Side-chain swaps in a minibinder against the bacterial sulfur reduction protein DsrE

The target, DsrE: MQSVKVVFHIDEVDKWPLLLANVRNLVKAVDLASSHIMVLTNAKAVLAFDGNALLNHIDGIEALAGKKVVFAVCQNSLNGSGMAVDSLPEYVKVVPVGVLTLIEKQADGFAYIKP

The starting binder, 94 residues long: NIIRRARRIYRIIRRALRRALFALRRGLRRLLRRGLQGPIFNFLLRIYQRLLALRRRLFNRYAPIFFTEEDAEEDAAEAEAAEAEAEAERRRAQ

Predicted complex (target, then binder):
């Protein structure tokens, strides 16, 4: 079974259904033990972790986080959306600069996918 | 012993809190889908947000002591079931 290193990038609220479907399919197709799957969230897409606007997606996100998918949010995007770090689900990783994380992951051999 | 009892209590509270959060999400989604964003919606949303903060505080304080891989698998399974339920509701609502 194949292993992968991939970072998905989402910066639009409307892309969550497509992104989550892609990640669910990928999780089924790879060796999770040897794979590294990250979802890097920028801009208003961080609202998926707020209890207001994207209640439809949080159950799916929690399920994938339990399957070793790392959900990360950019601190600058949280600030821009008025969200506090302490209001995030416990499994969400906060990175200082989202773009830098994307650069570092690609330098480390991660595929970059923006649905 | 005391540690084993404390872990059992932690799990009971965590499960109750998870199930309350899932119920509130379901109710809030139904109201939102109908465009009913009045005082009742705002009250339930405030309760939901307070419970999310409580879950995070509980996790931050006690997860290093009590949280196991079994707990993570249980959380993921229940979240998956909740997502399947939400998907079925979306299909019925068309």
């Amino acid at each position: 079974m194949q292993s992968v290193k991939v970072v998905f990038h989402i910066d639009e609220v409307d892309k969550w259904p497509l992104l989550l479907a892609n990640v669910r399919n990928l999780v089924k197709a790879v060796d999770l033990a040897s794979s590294h799957i990250m979802v890097l969230t920028n801009a208003k897409a961080v609202l998926a972790f707020d209890g207001n606007a994207l209640l439809n997606h949080i159950d799916g996100i929690e399920a994938l986080a339990g399957k070793k998918v790392v959900f990360a949010v950019c601190q600058n995007s949280l600030n821009g959306s008025g969200m506090a770090v302490d209001s995030l689900p416990e499994y969400v990783k906060v990175v200082p600069v989202g773009v830098l994380t994307l650069i570092e992951k690609q330098a480390d051999g991660f595929a970059y996918i923006k649905p | 012993n005391i540690i084993r009892r404390a872990r059992r209590i932690y799990r009971i509270i965590r499960r109750a809190l998870r199930r309350a959060l899932f119920a509130l999400r379901r109710g809030l989604r139904r109201l939102l889908r109908r465009g009913l964003q009045g005082p009742i919606f705002n009250f339930l949303l405030r309760i939901y947000q307070r419970l999310l903060a409580l879950r995070r505080r509980l996790f931050n304080r006690y997860a290093p002591i009590f949280f196991t891989e079994e707990d993570a698998e249980e959380d993921a399974a229940e979240a998956e079931a909740a997502e399947a339920e939400a998907e079925a509701e979306r299909r019925r609502a068309q």

The site on DsrE is largely helical. Hydrophobic L54, L55 and I58 lie among polar N52 and N56 and acidic D59 and E62, while a neighbouring stretch runs from V85 and D86 into a loop spanning L88 to V92. The binder meets this surface with three helices. All structures and effects on binding are a model's presumably reasonable estimates, and none has been measured. Each mutant is made from the incumbent, the best design so far, and compared with it.

The first mutant carries R25N in helix 1, where the arginine lies against target I58 and forms salt bridges with D59 and E62. Predicted binding is reduced, and the model cannot place the mutant reliably. Asparagine, short and neutral, probably cannot replace a long cation reaching both carboxylates.

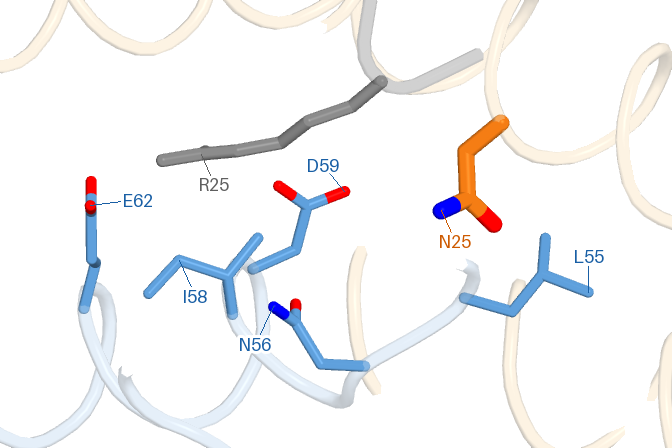
R25N near target L55, I58, D59 and E62, with the old side chain gray, the new one orange and target residues blue. The close-ups each come from a single predicted structure, whose polar contacts are dashed; the discussion ignores those that don't recur across predictions.

F22I, R56L and R90N come together. Binder F22 grazes target D59 and E62, and binder R90 grazes N56, while R56 in helix 2 rests on target D86 and L88 and hydrogen-bonds to the backbone of L88 and P89. This mutant is predicted to bind worse and has no dependable pose. Leucine's inability to make those bonds is a plausible cause, though the swaps are not separated.

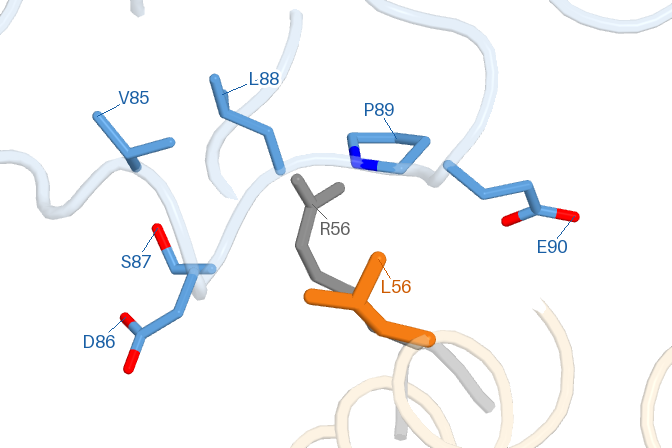
R56L beside target V85 through E90.

Another mutant combines L28V, Q49F and R56M. Binder L28 touches target L55, Q49 hydrogen-bonds to target N52, and R56 holds the target loop. By the model, it is less likely to bind. Its placement is uncertain, but a shorter hydrophobic side chain and the loss of hydrogen-bonding groups could each contribute.

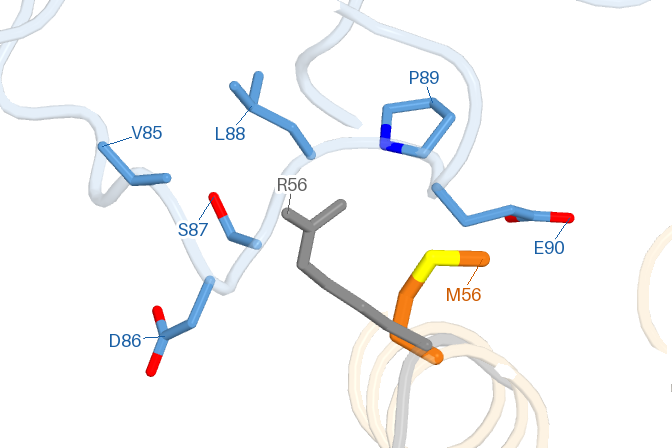
R56M, laid onto the incumbent's pose, with target V85 through E90.

L28Y, R29E and A82M alter the contacts around target L55 and D59. Binder L28 touches the former and A82 the latter, while R29 lies on L55, bonds to its backbone and pairs with D59. The swaps are expected to hurt, and no clear pose emerges. Glutamate facing an aspartate suggests repulsion, although the bulkier tyrosine and methionine may also matter.

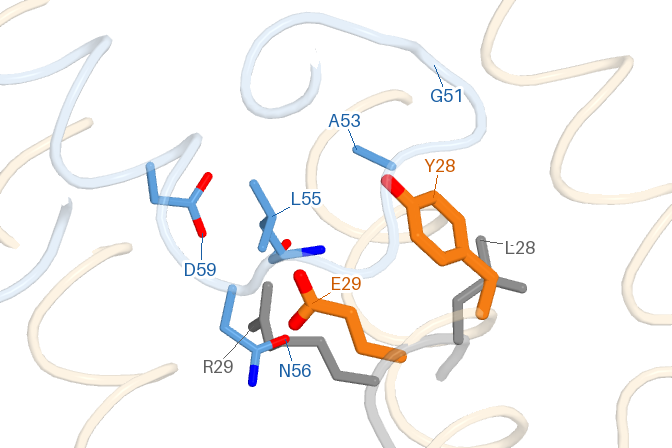
R29E and L28Y near target L55, N56 and D59.

A6G and F22Y both lie in helix 1, where A6 has no lasting target contact and F22 only brushes target D59 and E62. Predicted binding is improved, and this mutant becomes the incumbent. Y22 hydrogen-bonds to target E62, binder L28 moves from target L55 to L54, and binder R29 now touches L54 and bonds to its backbone. The added hydroxyl suits a carboxylate partner and may explain the gain, but A6G could share in it.

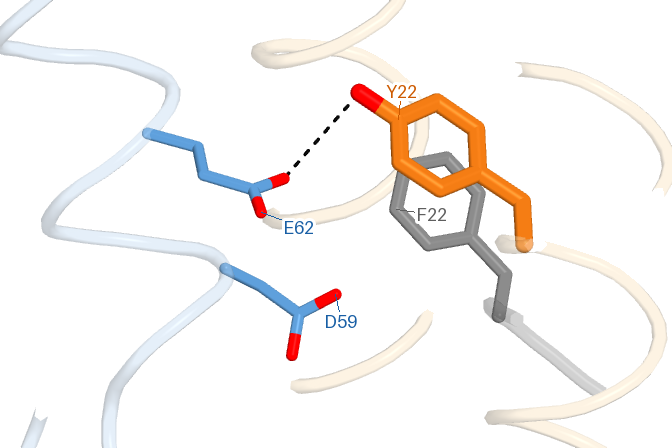
F22Y with target D59 and E62.

R29V and E83H follow. Binder R29 engages target L54 and D59, while E83 in helix 3 lies against target D59 and G60 and bonds to the G60 backbone. The pair is predicted to bind worse. V29 touches target L55, and H83 hydrogen-bonds to target R24 while resting on D59, G60 and A63. These contacts apparently fail to repay what is lost, including the salt bridge to D59.

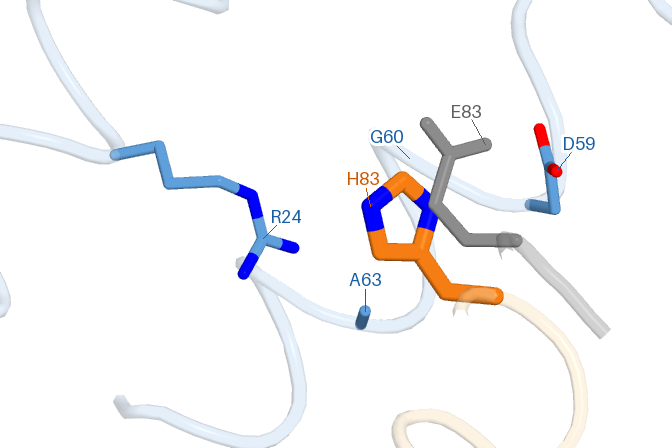
E83H with target R24, D59, G60 and A63.

R55M, F59T and A79L span helices 2 and 3. Binder R55 forms salt bridges with target E62 and E90, F59 leans on target E90, and A79 sits against target E62 and A63. Predicted binding is greatly reduced, with no trustworthy pose. Lost charge pairing and crowding by leucine are both possible reasons.

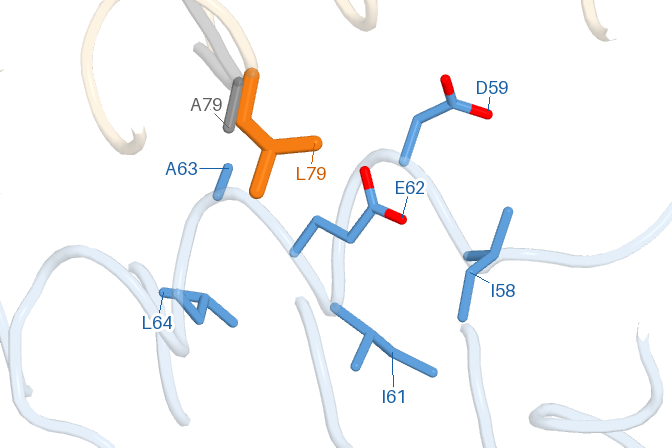
A79L, laid onto the incumbent's pose, near target I58, D59, E62 and A63.

G27A adds a methyl group at a helix 1 position with no regular target contact. The model finds this mutant less likely to bind. A27 also stays off the target, but binder R29 loses its hold on target L54, and binder L32 leaves target L55. A small change in how the helix sits may be responsible.

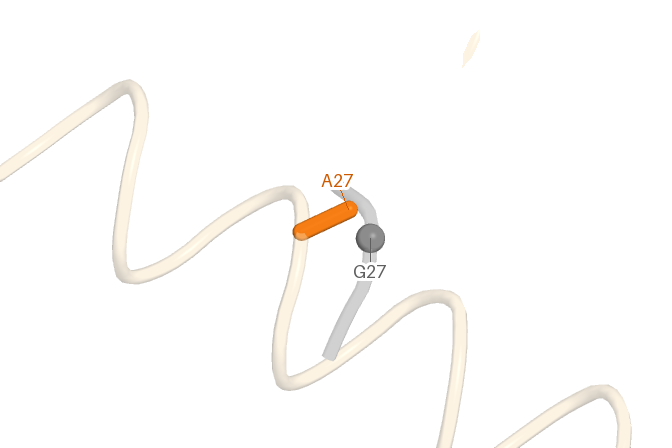
G27A, with no target residue close enough to draw.

I3L changes a residue near the binder's amino terminus, outside the interface. It is expected to hurt. L3 makes no steady contact, yet binder R29 stops packing against target L54 and binder R56 loses its bond to the target P89 backbone. The contacts do not show how the effect travels.

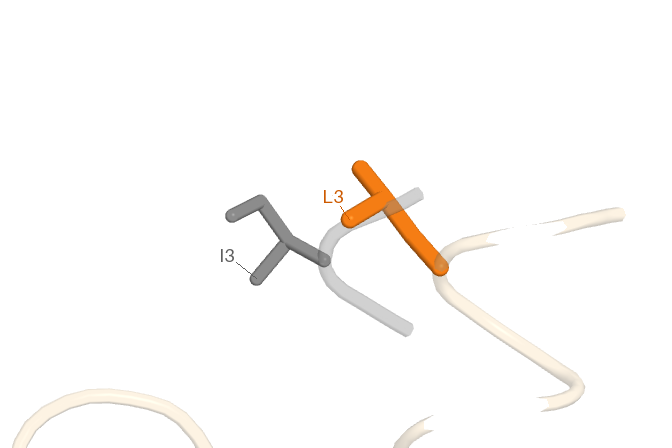
I3L, with no target residue within drawing range.

A53P and F59H change helix 2, where A53 has no settled contact and F59 rests on target E90. Predicted binding is essentially unchanged, so the incumbent stays. P53 touches target D86, and H59 keeps the E90 contact. Binder R56 gains contacts with target V85 and V92, perhaps offset by binder D75 approaching the like-charged E90 and binder R29 losing its backbone bond to target L54.

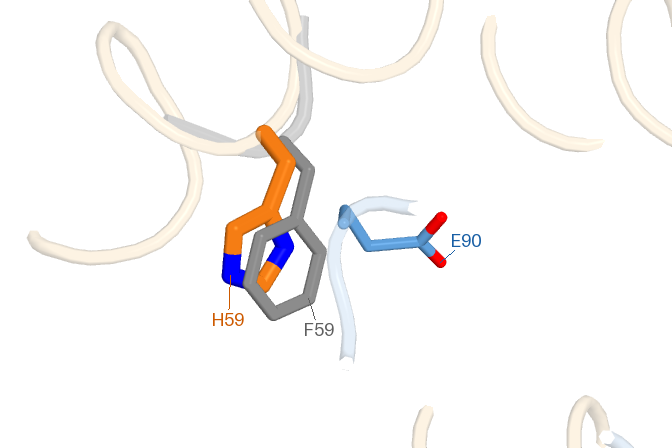
F59H beside target E90.

Q49R and I65P replace the binder glutamine bonded to target N52 and a helix 2 isoleucine off the interface. This mutant is predicted to bind worse. R49 only skims target G51 and N52. Binder R56 trades its bond to target L88 for contacts with V85 and V92, and binder R61 bonds to the target A65 backbone, but binder R55 and F59 lose target E62 and E90, respectively. Either the lost N52 bond or helix distortion by proline could be at fault.

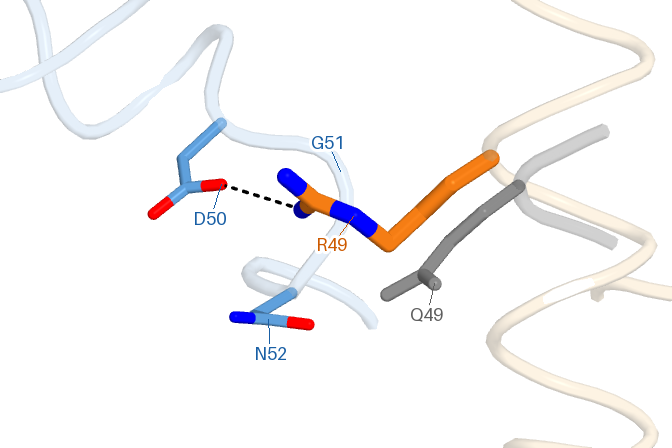
Q49R with target D50, G51 and N52.

L32W enlarges a helix 1 residue nestled against target L54 and L55. Predicted binding is reduced. Tryptophan makes no lasting contact, binder R29 lets go of target L54, and binder R55 no longer packs against target E90. The rigid indole probably fits poorly here.

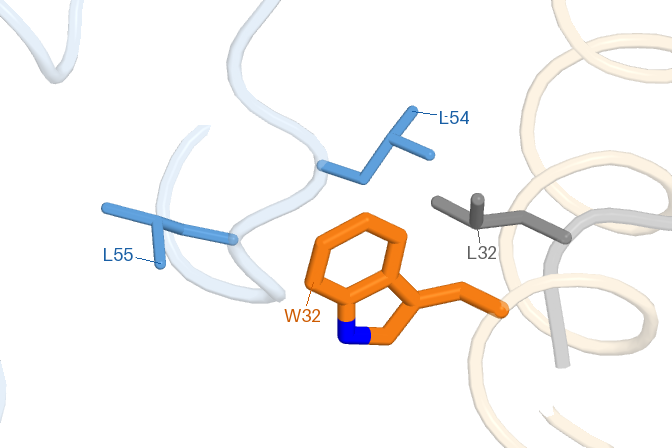
L32W with target L54 and L55.

L32R, L54I and F59K are made together. Binder L32 touches target L54 and L55, the binder's own L54 has no steady partner on the target, and F59 lies on target E90. The mutant is predicted to bind far better and becomes the incumbent. R32 still touches target L55 and hydrogen-bonds to N52, its backbone and N56. K59 keeps the packing on target E90 and adds a salt bridge and a backbone hydrogen bond. The pose shifts, bringing binder F41 onto target N52 and L55, returning binder L28 to L55, and drawing binder L28 and R29 off target L54. Flexible chains with charged tips seem to offer both packing and polar bonds, though no single swap can be credited.

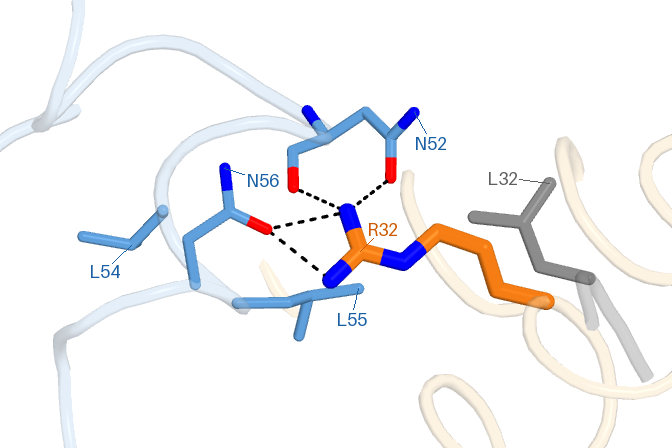
L32R with target N52, L54, L55 and N56.

R33N and A82D affect a binder arginine without stable target contacts and a helix 3 alanine that just reaches target D59. By the model, binding is much less likely. N33 remains off the target, while D82 puts a negative charge beside D59. Repulsion is the likely cause, perhaps compounded by removing a positive charge from a binder facing an acidic site.

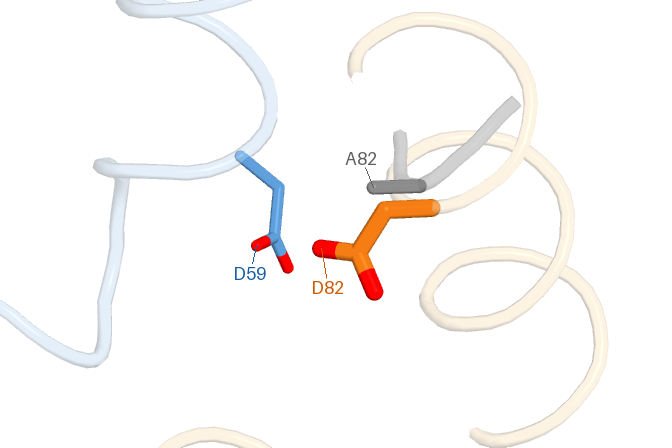
A82D beside target D59.

R56I and E80G come next. Binder R56 bonds to the backbone of target L88 and P89 and touches E90, and binder E80 pairs with target K67. The swaps are expected to hurt greatly, and the model settles on no pose. Isoleucine cannot keep the loop bonds, while glycine removes the salt bridge and may loosen helix 3.

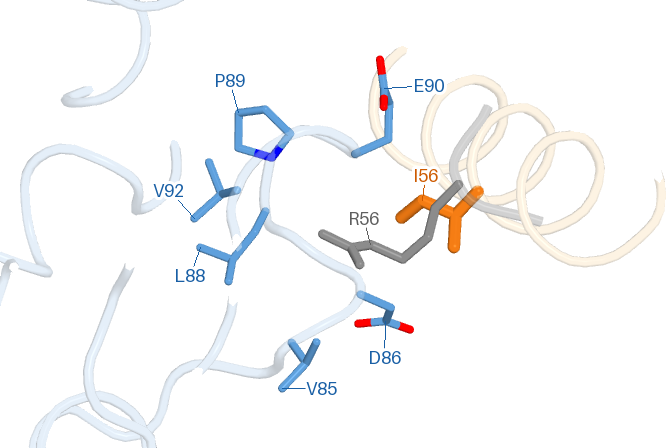
R56I, laid onto the incumbent's pose, near target D86, L88, P89 and E90.

A53L extends a helix 2 residue in faint contact with target D86. Predicted binding is about the same, and the swap is not kept. L53 packs against D86 and binder E83 bonds to the target G60 backbone, but binder Y22 loses its bond to target E62. The changes may simply cancel.

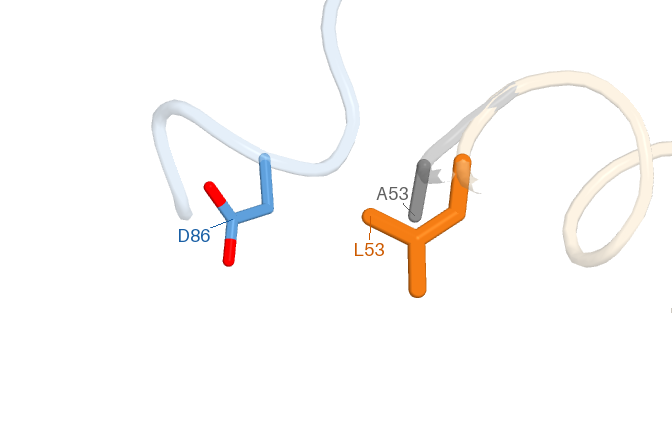
A53L beside target D86.

P64E replaces a helix 2 proline with no persistent target contact. The mutant is predicted to bind better and is carried forward. E64 also stays off the target, while binder R56 gains contact with target V85 and binder D75 nears the like-charged target E90. These contacts hardly explain the gain, which may come from a more regular helix.

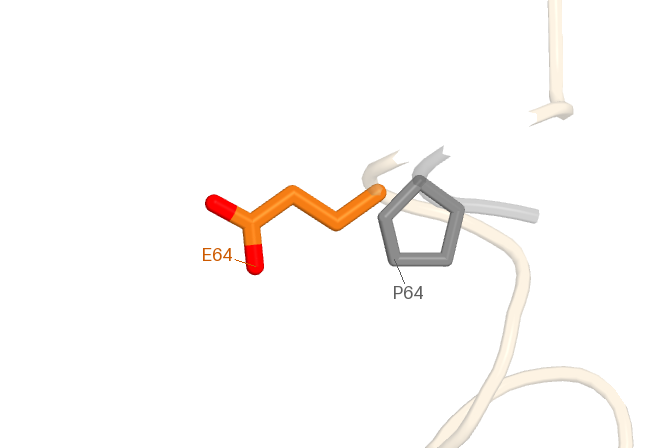
P64E, with no target residue near enough to draw.

The best design overall carries A6G, F22Y, L32R, L54I, F59K and P64E. Its interface is modelled with confidence, and it is predicted to bind far better than the start.

Its sequence: NIIRRGRRIYRIIRRALRRALYALRRGLRRLRRRGLQGPIFNFLLRIYQRLLAIRRRLKNRYAEIFFTEEDAEEDAAEAEAAEAEAEAERRRAQ

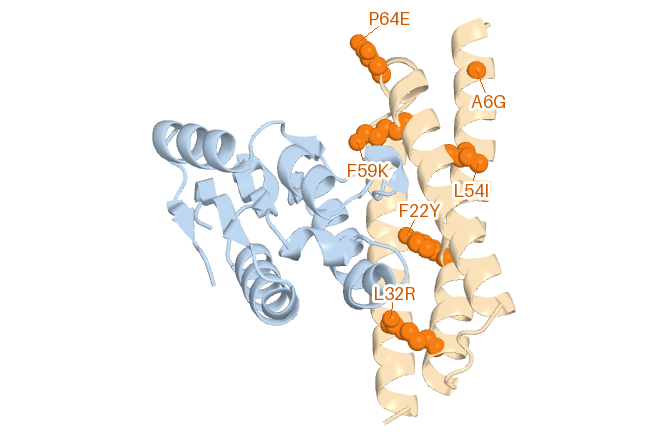
The final complex, with the target pale blue, the binder pale orange and side chains that differ from the start as orange spheres.

The predictions favor long, positively charged side chains on the binder: R25 and R29 at the acidic patch of target D59 and E62, R55 and K59 at target E90, R32 bonding to target N52 and N56, and R56 bonding to the target loop's backbone. Hydrophobic binder residues L28 and F41 cover target L55, and Y22 offers a hydroxyl to target E62. Small binder residues at 76 and 79 sit close against the target helix, and glutamate is preferred to proline at binder position 64.

The predictions disfavor asparagine at binder position 25, tryptophan at 32, and even the mild swaps I3L and G27A outside the interface. Less certainly, since the evidence comes from combined swaps, they argue against hydrophobic replacements for binder R29, R55 or R56, and against acidic side chains at binder positions 29 or 82, facing target D59.